# Designing a nanobody against a putative transcriptional regulator from Synechococcus sp. PCC 7502

The most distinctive residue of this site is a glutamate on a target helix. It is an acidic spot beside greasy leucines, and the second binding loop (CDR2) of the starting nanobody gathers around it. The target is a putative transcriptional regulator, and the sequence shown may be one domain of it. Structures and outcomes alike are plausible estimates from a structure prediction model; nothing here has been measured.

Target sequence: MVTSHQSAKLIKELRYRLGMTQEQFAVQLGVTVSAVNRWENGKVQPSPLALRAMEYLANKDHAMADA

Starting nanobody: QVQLVESVGGLVQPGDSLRLSCAASGPSFSRYEMAWFRQVPGKEREFVSHISVGGSTFYADSVEGRFTISRDSAKRTVYLQMNTLAPEDTAAYYCAAAPTFSFDTGRDSSYDSWGQGTLVTVSS

Computed backbone of the complex, before any changes:
Amino acid sequence: MVTSHQSAKLIKELRYRLGMTQEQFAVQLGVTVSAVNRWENGKVQPSPLALRAMEYLANKDHAMADA
Amino acid sequence: QVQLVESVGGLVQPGDSLRLSCAASGPSFSRYEMAWFRQVPGKEREFVSHISVGGSTFYADSVEGRFTISRDSAKRTVYLQMNTLAPEDTAAYYCAAAPTFSFDTGRDSSYDSWGQGTLVTVSS
Repeated sequence: MVTSHQSAKLIKELRYRLGMTQEQFAVQLGVTVSAVNRWENGKVQPSPLALRAMEYLANKDHAMADA
Repeated sequence: QVQLVESVGGLVQPGDSLRLSCAASGPSFSRYEMAWFRQVPGKEREFVSHISVGGSTFYADSVEGRFTISRDSAKRTVYLQMNTLAPEDTAAYYCAAAPTFSFDTGRDSSYDSWGQGTLVTVSS
């Protein structure tokens, strides 16, 4: 089960691994930088669509992550 | 497919500590999300802990503060340090791995590879 605080940890980890600023991450996801900031601070849970988009982004680059 | 082998568990006294390890064989250990689950006979398997590829850790409420998950990429191993063990921690403990990132951590359907399980018994 994922809470807003648990999502915050994973979102920040994902953004860091992609090498993106919050602004770049927001552009990639089609959201505002304010939304990304609120997600990462555990203030609001992302929508189901936003979570799915982040999962797609994360797994699209899976083979290129740390290998 | 990754193959997972848990360390031998044990019989311990209440208040004791025990460290479980799970050795992974197969490609690209560093890309797997890793977790521990446990199951008491006759009950559903329950989530214990998860560690993401990037090192973020998550715990079931019943073990938070007492258990610690960690990983060592060089040894291809994930650990569960279990402190302040109580009789209710008695269970078969399973190591699990997921090849993909997901916000659905803690659901057993998210993990496609499982160890055979190892029994931890805390005497009452």

Numbering runs sequentially along each chain, not by an antibody scheme. In the binder, Arg31 and Glu33 lie in CDR1, residues 52 to 59 in CDR2, and residues 98 to 106 in CDR3.

The glutamate is the target's Glu13. In the starting model, binder Ser52 and Ser56 hydrogen-bond to it through their side chains, and the backbones of Gly54 and Ser56 do so too. Binder Glu33 sits close by with the same negative charge. In CDR3, binder Phe101 and Phe103 fill the greasy surface around target Leu10, Leu14, Leu51 and Met54. Each step below is compared with the baseline, the best design so far.

## Step 1: Gly54 to Ser, Thr57 to Leu, Phe103 to Leu

The modelled interface deteriorates severely, and the baseline stays. Before the change, the backbones of Gly54 and Thr57 bond to target Glu13 and Lys9, while Phe103 packs against Ser7, Leu10, Ile11, Leu51, Met54 and Glu55. The variant has no dependable placement, so its new contacts cannot be read. Leucine is smaller than phenylalanine and may fill the greasy pocket less well, but the three substitutions are not separated.

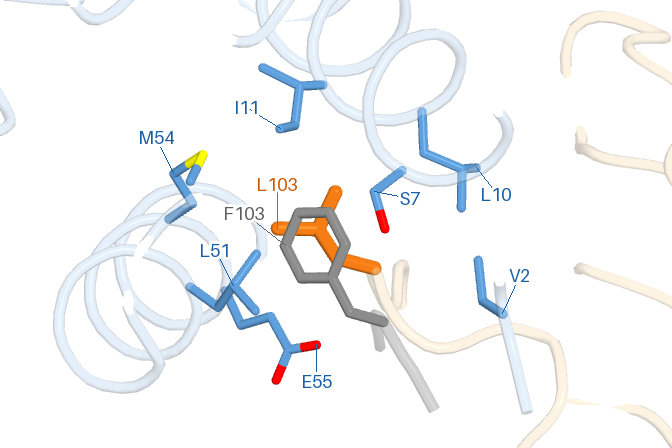
Phe103 to Leu, with the old side chain in gray, the new one in orange and target residues, including Leu10, Leu51 and Met54, in blue. Each close-up shows one of several predicted models, with close polar atoms joined by dashes; the description keeps to bonds found in a majority of the models.

## Step 2: Gly54 to Ile

This single substitution is predicted to impair binding, so the baseline is unchanged. Glycine's backbone hydrogen bond to target Glu13 disappears. Isoleucine instead packs on Leu10, Glu13, Leu14, Arg17 and Met64. The added greasy contact probably does not repay the lost polar one beside a charged residue.

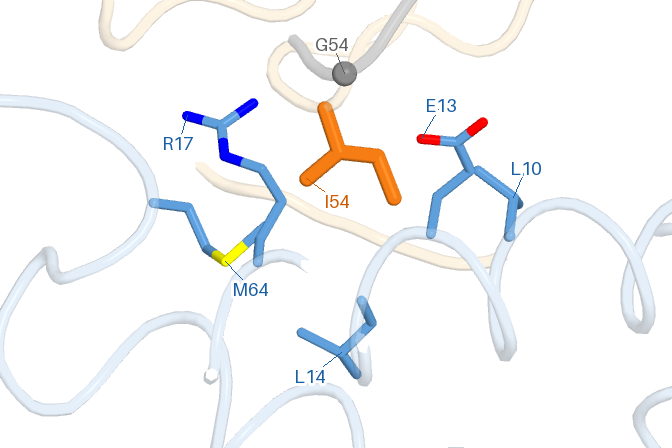
Gly54 to Ile, near target Leu10, Glu13, Leu14, Arg17 and Met64.

## Step 3: Ser56 to Leu, Thr57 to Ser, Phe101 to Pro

Binding is predicted to be impaired severely, and the baseline stays. Leu56 gives up both hydrogen bonds to target Glu13 for packing on Lys9, Leu10 and Glu13. Ser57 loses the backbone bond to Lys9. Pro101 still touches Leu14, Glu55 and Ala58 but loses Leu10 and the backbone bond to Asn59. Nearby, the bonds of Ser102 and Phe103 to Glu55 also vanish, as does Thr100's packing on Asn59; Thr105 gains Val2. A likely factor is the loss of polar partners for Glu13, though the substitutions came together.

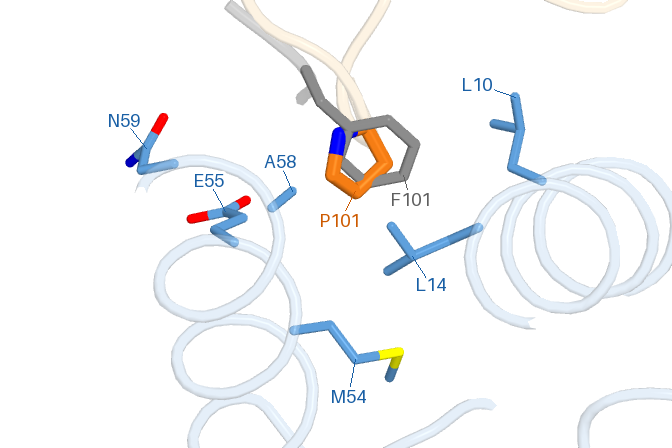
Phe101 to Pro, near target Leu10, Leu14, Glu55, Ala58 and Asn59.

## Step 4: Phe58 to Leu, Thr100 to Arg, Asp104 to Gly

The modelled interface deteriorates, and the baseline is kept. Leu58 holds on to target Gln6 but loses Lys9 and Leu10. Arg100 packs on Asn59, just as threonine did. Gly104 removes a negative charge close to Glu55, which ought to help, yet Ser102's hydrogen bond to Glu55 goes as well. The shrunken contact at position 58 may contribute; the set does not isolate it.

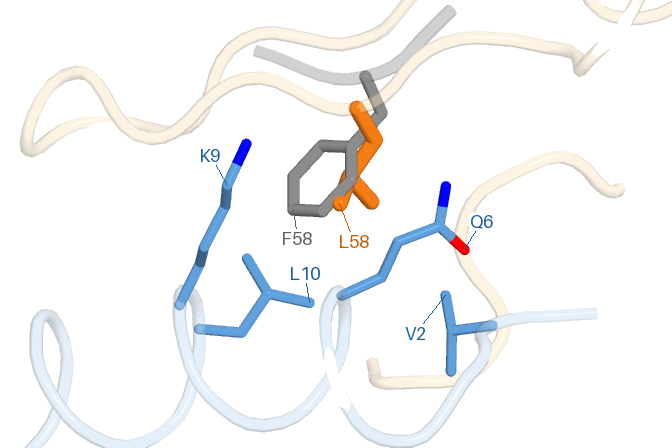
Phe58 to Leu, near target Gln6, Lys9 and Leu10.

## Step 5: Ser52 to Arg, Thr100 to His, Phe103 to Arg

Here the predicted loss of binding is large, and the baseline does not move. Ser52 had bonded to target Glu13, Thr100 had packed on Asn59, and Phe103 had filled the pocket around Leu10 and Leu51. No reliable pose emerges for the variant. A charged arginine is poorly suited to Phe103's greasy surroundings, which is a plausible part of the cause.

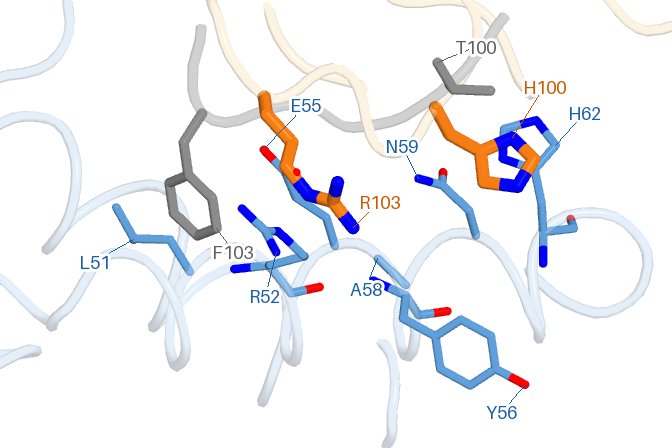
Phe103 to Arg and Thr100 to His, laid onto the earlier design's pose near target Leu51, Glu55, Asn59 and His62.

## Step 6: Gly54 to Thr, Ser56 to Asn, Phe103 to Met

Again the modelled interface deteriorates severely, leaving the baseline in place. The original Gly54 and Ser56 both bond to target Glu13, and Phe103 packs on the greasy pocket. The model cannot place the variant with confidence. Methionine is greasy but lacks an aromatic ring, which may matter at position 103; the other two substitutions could equally be responsible.

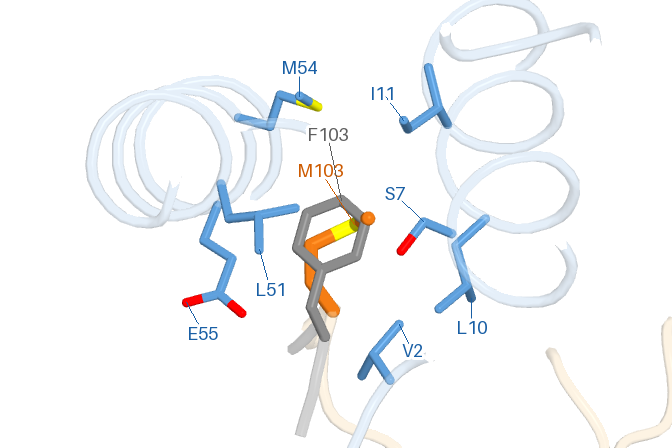
Phe103 to Met, near target Leu10, Ile11, Leu51 and Met54.

## Step 7: Ser52 to Gly

Removing this one side chain is predicted to impair binding severely, and the baseline stays. Ser52 hydrogen-bonds to target Glu13; Gly52 has no lasting contact with the target. Because nothing else changes, the effect belongs to position 52. The likely reason is that Glu13 loses a polar partner.

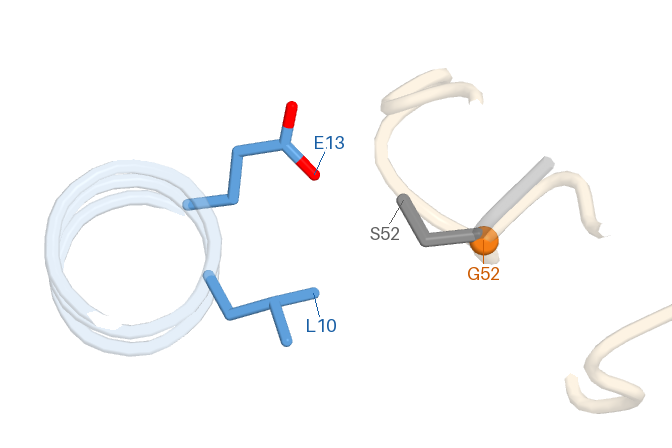
Ser52 to Gly, near target Leu10 and Glu13.

## Step 8: Arg31 to Tyr, Pro99 to Asn, Thr105 to Asp

A severe predicted deterioration follows, so the baseline is retained. Arg31 had packed on target His62, Pro99 had bonded to His62 through its backbone, and Thr105 had only grazed Met1, Val2 and Leu10. The variant's pose is too uncertain to interpret. Aspartate's charge is a poor match for Val2 and Leu10, but blame cannot be assigned among the three.

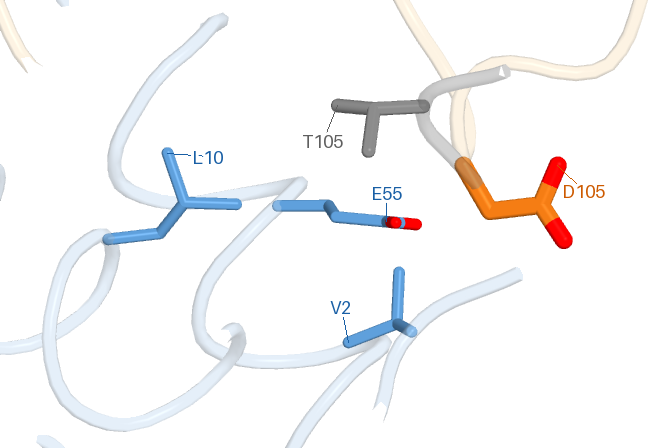
Thr105 to Asp, laid onto the earlier design's pose near target Val2, Leu10 and Glu55.

## Step 9: Pro99 to Arg

The modelled interface improves, and Arg99 is carried into the new baseline. The contacts do not explain why. Proline's backbone bond to target His62 is replaced by slight touches on Asn59 and His62, and Ser102 loses its bond to Glu55. As a single substitution, though, the gain belongs to position 99.

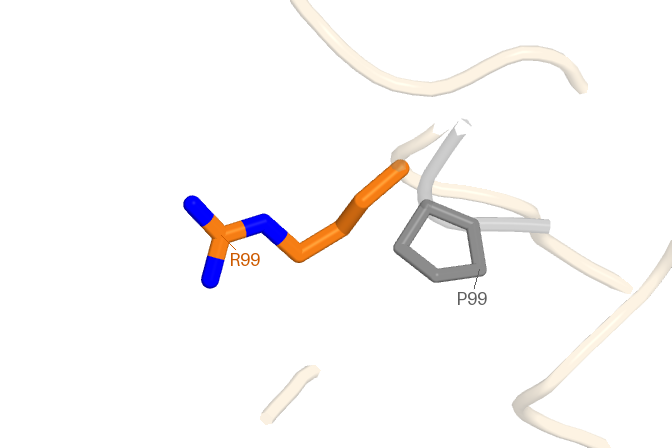
Pro99 to Arg, with no target residue close enough to be drawn.

## Step 10: Ser56 to Thr, Phe58 to Leu, Gly106 to Asp

This trio is predicted to improve binding and becomes the baseline. Thr56 keeps both hydrogen bonds to target Glu13 and adds packing on Lys9 and Leu10. Leu58 preserves phenylalanine's contacts with Gln6, Lys9 and Leu10. Asp106 bonds through its side chain to the backbone of Met1, where glycine had offered little, and Ser102 regains its bond to Glu55. Thr56 probably suits the site because it is both polar and slightly greasy, but the credit is shared.

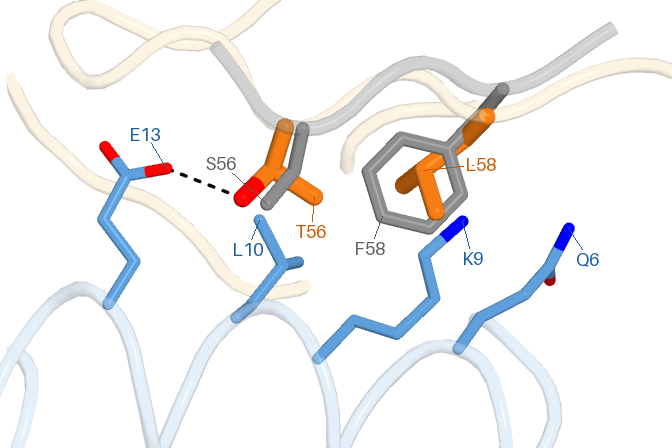
Phe58 to Leu and Ser56 to Thr, near target Gln6, Lys9, Leu10 and Glu13.

## Step 11: Gly54 to Lys, Leu58 to Arg, Tyr59 to His

The outcome is a severe predicted loss, and the baseline stays. Lys54 packs on target Glu13 and Arg17 but loses the backbone bond to Glu13. Arg58 gains hydrogen bonds to Gln6 and the Met1 backbone while abandoning Lys9 and Leu10. His59 grazes Gln6, as tyrosine did. Elsewhere, Arg31 loses a salt bridge with Asp66, and Phe101 loses Leu14 and Arg17. Placing a positive charge near Lys9 is one plausible problem.

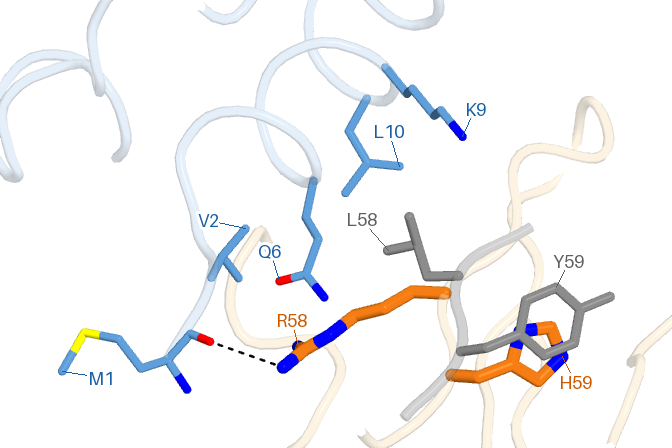
Leu58 to Arg and Tyr59 to His, near target Met1, Gln6, Lys9 and Leu10.

## Step 12: Gly55 to Ile, Leu58 to Phe, Phe103 to Val

The modelled interface deteriorates severely; the baseline is unaltered. Ile55 barely meets target Glu13, like the glycine before it. Phe58 loses Lys9. Val103 gives up Ile11, Met54 and its backbone bond to Glu55, though it reaches Ser7. Phe101 picks up Ile11 and Met54 but loses Arg17 and its bond to Asn59, and Thr57 loses Lys9. Valine is probably too small for the pocket, though other changes accompany it.

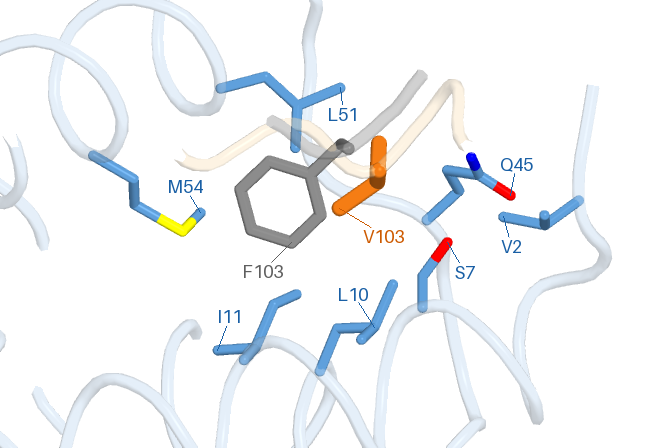
Phe103 to Val, near target Leu10, Ile11, Leu51 and Met54.

## Step 13: Tyr59 to Phe, Ala98 to Thr, Thr105 to Ile

Together these substitutions are predicted to improve binding, and all three join the baseline. Phe59 forms a backbone hydrogen bond to target Gln6. Residue 98 has no steady target contact before or after. Ile105 packs on Val2 and Leu10, which threonine only grazed; Thr100 loses Asn59. Matching a greasy side chain to greasy neighbours at position 105 is a likely contributor.

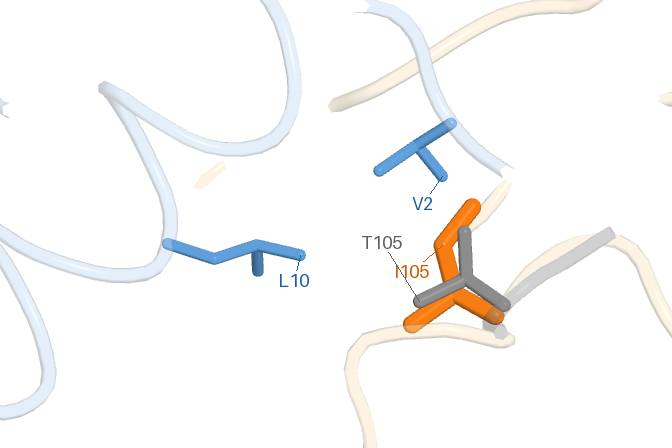
Thr105 to Ile, near target Val2 and Leu10.

## Step 14: Gly54 to Arg, Phe59 to Asp, Ile105 to Tyr

Binding is predicted to be impaired, and the baseline holds. Arg54 keeps the backbone bond to target Glu13 and packs on Glu13 and Arg17. Asp59 loses the bond to Gln6. Tyr105 bonds to Gln6 and packs on it and Leu10, but leaves Val2. Thr56 also loses its backbone bond to Glu13, and Phe103 loses Ser7. Arginine near Arg17 may be unfavorable, but the set cannot settle it.

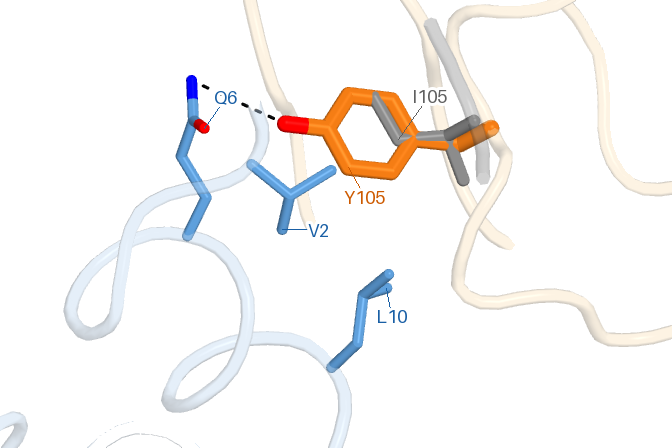
Ile105 to Tyr, near target Val2, Gln6 and Leu10.

## Step 15: Gly55 to Arg, Thr57 to Ile, Asp106 to Asn

The modelled interface is essentially unchanged, and the baseline is kept. Arg55 still only brushes target Glu13. Ile57 loses the backbone bond to Lys9, and Asn106 loses the bond to the Met1 backbone. Val53 leaves Arg17 and Leu58 leaves Lys9, while Thr56 gains Leu10. The contacts suggest a loss that the outcome does not show, so they leave this result unexplained.

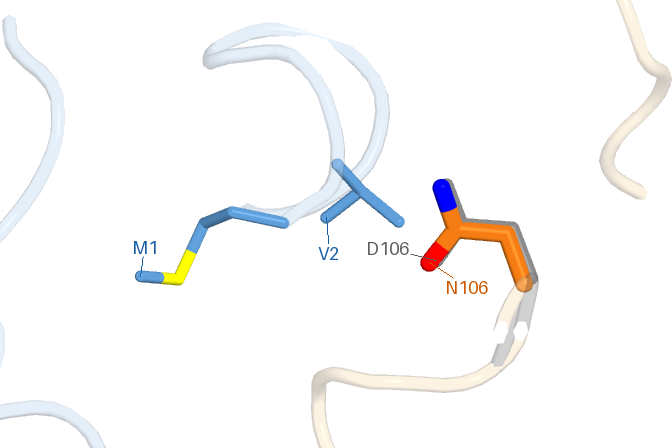
Asp106 to Asn, near target Met1 and Val2.

## Step 16: Val53 to Thr, Thr56 to Asn, Ile105 to Asp

A severe deterioration is predicted, and the baseline stays. Thr53 exchanges packing on target Arg17 for hydrogen bonds to Glu13 and Arg17. Asn56 retains a side-chain bond to Glu13 but loses the backbone bond and Lys9. Asp105 loses Val2 and barely reaches Leu10. Thr57 loses Lys9, and Leu58 loses Lys9 and Leu10. A charge at position 105, beside greasy residues, is a reasonable suspect.

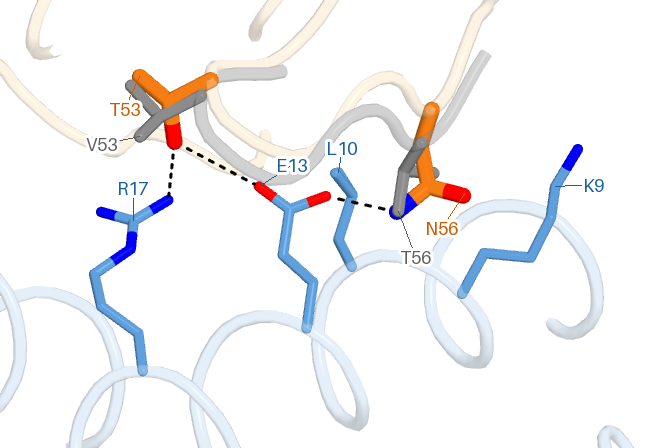
Thr56 to Asn and Val53 to Thr, near target Lys9, Leu10, Glu13 and Arg17.

## Step 17: Val53 to Leu, Gly54 to Phe, Gly55 to Leu

No real change is predicted, so the baseline is not replaced. Leu53 still packs on target Arg17 and adds a backbone bond to Glu13. Phe54 keeps its backbone bond to Glu13 and packs on Glu13, Tyr16 and Arg17. Leu55 touches Glu13 as lightly as glycine did. The extra contacts bring no predicted gain, and they do not show why.

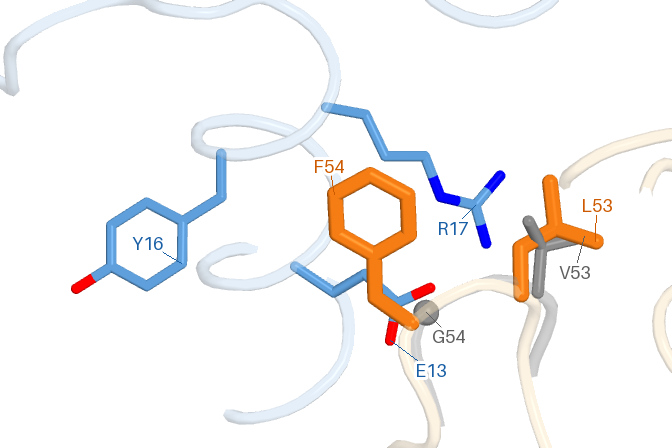
Gly54 to Phe and Val53 to Leu, near target Glu13, Tyr16 and Arg17.

## Step 18: Gly54 to Ala, Arg99 to Tyr, Phe103 to Tyr

The modelled interface deteriorates severely, and the baseline remains. In that baseline, Arg99 forms a salt bridge with target Asp66 and packs on and bonds to His62; Tyr99 keeps only the backbone bond to His62. Ala54 loses its bond to Glu13. Tyr103 retains most of the pocket but loses Ser7. Thr57 loses Lys9, and Phe101 loses Arg17. Losing the positive charge opposite Asp66 is a likely contributor, not an isolated cause.

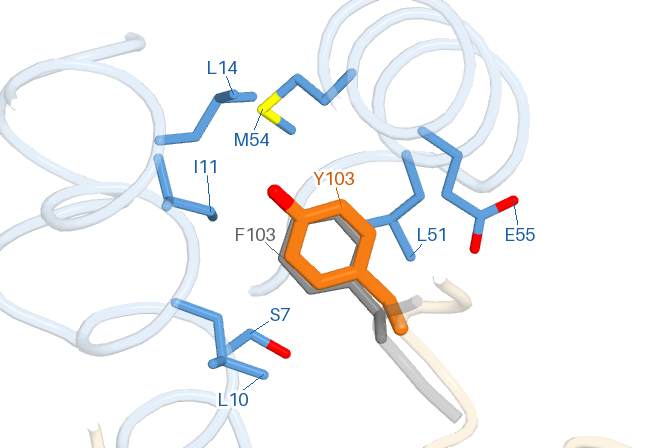
Phe103 to Tyr, near target Ser7, Leu10, Leu51, Met54 and Glu55.

## Step 19: Phe101 to Asn, Ser102 to Ile, Asp104 to Gly

Binding is predicted to be impaired severely, and the baseline is retained. Asn101 keeps only a faint touch on target Glu55, losing Leu10, Leu14, Arg17, Ala58 and Asn59. Ile102 packs on Leu10, Leu14, Leu51, Met54 and Glu55, and bonds to Glu55 through its backbone. Gly104 touches nothing steadily. Arg31 gains His62, Gly55 bonds to Glu13 and Thr56 gains Leu10, but Glu33 loses its salt bridge with Arg17, Thr57 loses its Lys9 bond and Leu58 its Lys9 packing. Small, polar asparagine probably cannot replace Phe101's greasy contact.

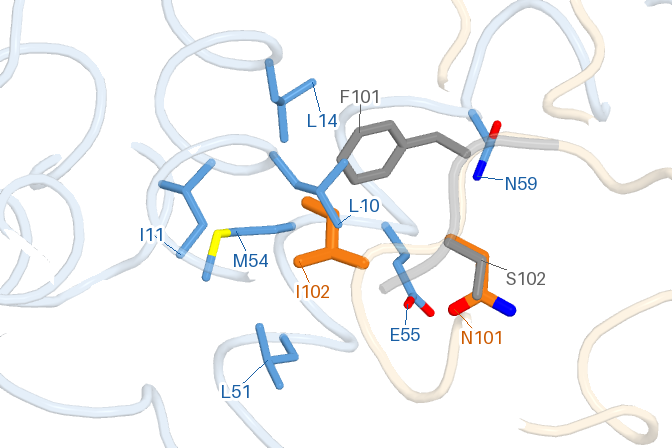
Ser102 to Ile and Phe101 to Asn, near target Leu10, Leu14, Leu51, Met54 and Asn59.

## The overall best design

The best design is the baseline set at step 13. It is predicted to bind far better than the start, and carries Thr56, Leu58, Phe59, Thr98, Arg99, Ile105 and Asp106.

Final nanobody: QVQLVESVGGLVQPGDSLRLSCAASGPSFSRYEMAWFRQVPGKEREFVSHISVGGTTLFADSVEGRFTISRDSAKRTVYLQMNTLAPEDTAAYYCAATRTFSFDIDRDSSYDSWGQGTLVTVSS

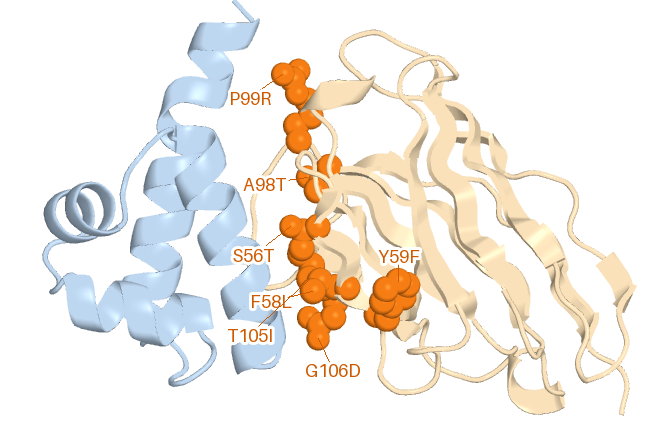
The whole final complex, with the target in pale blue, the binder in pale orange and the side chains that differ from the start as orange spheres.

## What this target wants from a binder

The predictions favor small, polar CDR2 residues facing target Glu13. Ser52 has the clearest support, since glycine alone there is severely damaging. Threonine at 56 is favored over leucine or asparagine, though always in mixed sets. Gly54 is best left alone: isoleucine by itself impairs predicted binding, and no substitution there brings a gain, even when the backbone bond survives.

In CDR3, the predictions favor keeping phenylalanine at 101 and 103, against the target's greasy helix surface. Every replacement tried at either position accompanies a severe loss, but never alone. Arginine at 99 is supported by a single substitution, and its later contacts with His62 and Asp66 suggest a role for positive charge. At 105, greasy isoleucine is favored near Val2 and Leu10, while aspartate and tyrosine appear only in poorer sets.

Other lessons are softer. Leucine at 58 occurs in both better and worse sets; arginine there occurs only in a severely worse one. Asp106 arrives with a gain, yet asparagine in its place comes with no clear change. Removing Asp104's negative charge near Glu55 never coincides with improvement, so that apparent clash is no proven weakness. Above all, the predictions caution against putting charge into the greasy pocket, or trading Glu13's polar partners for bulk.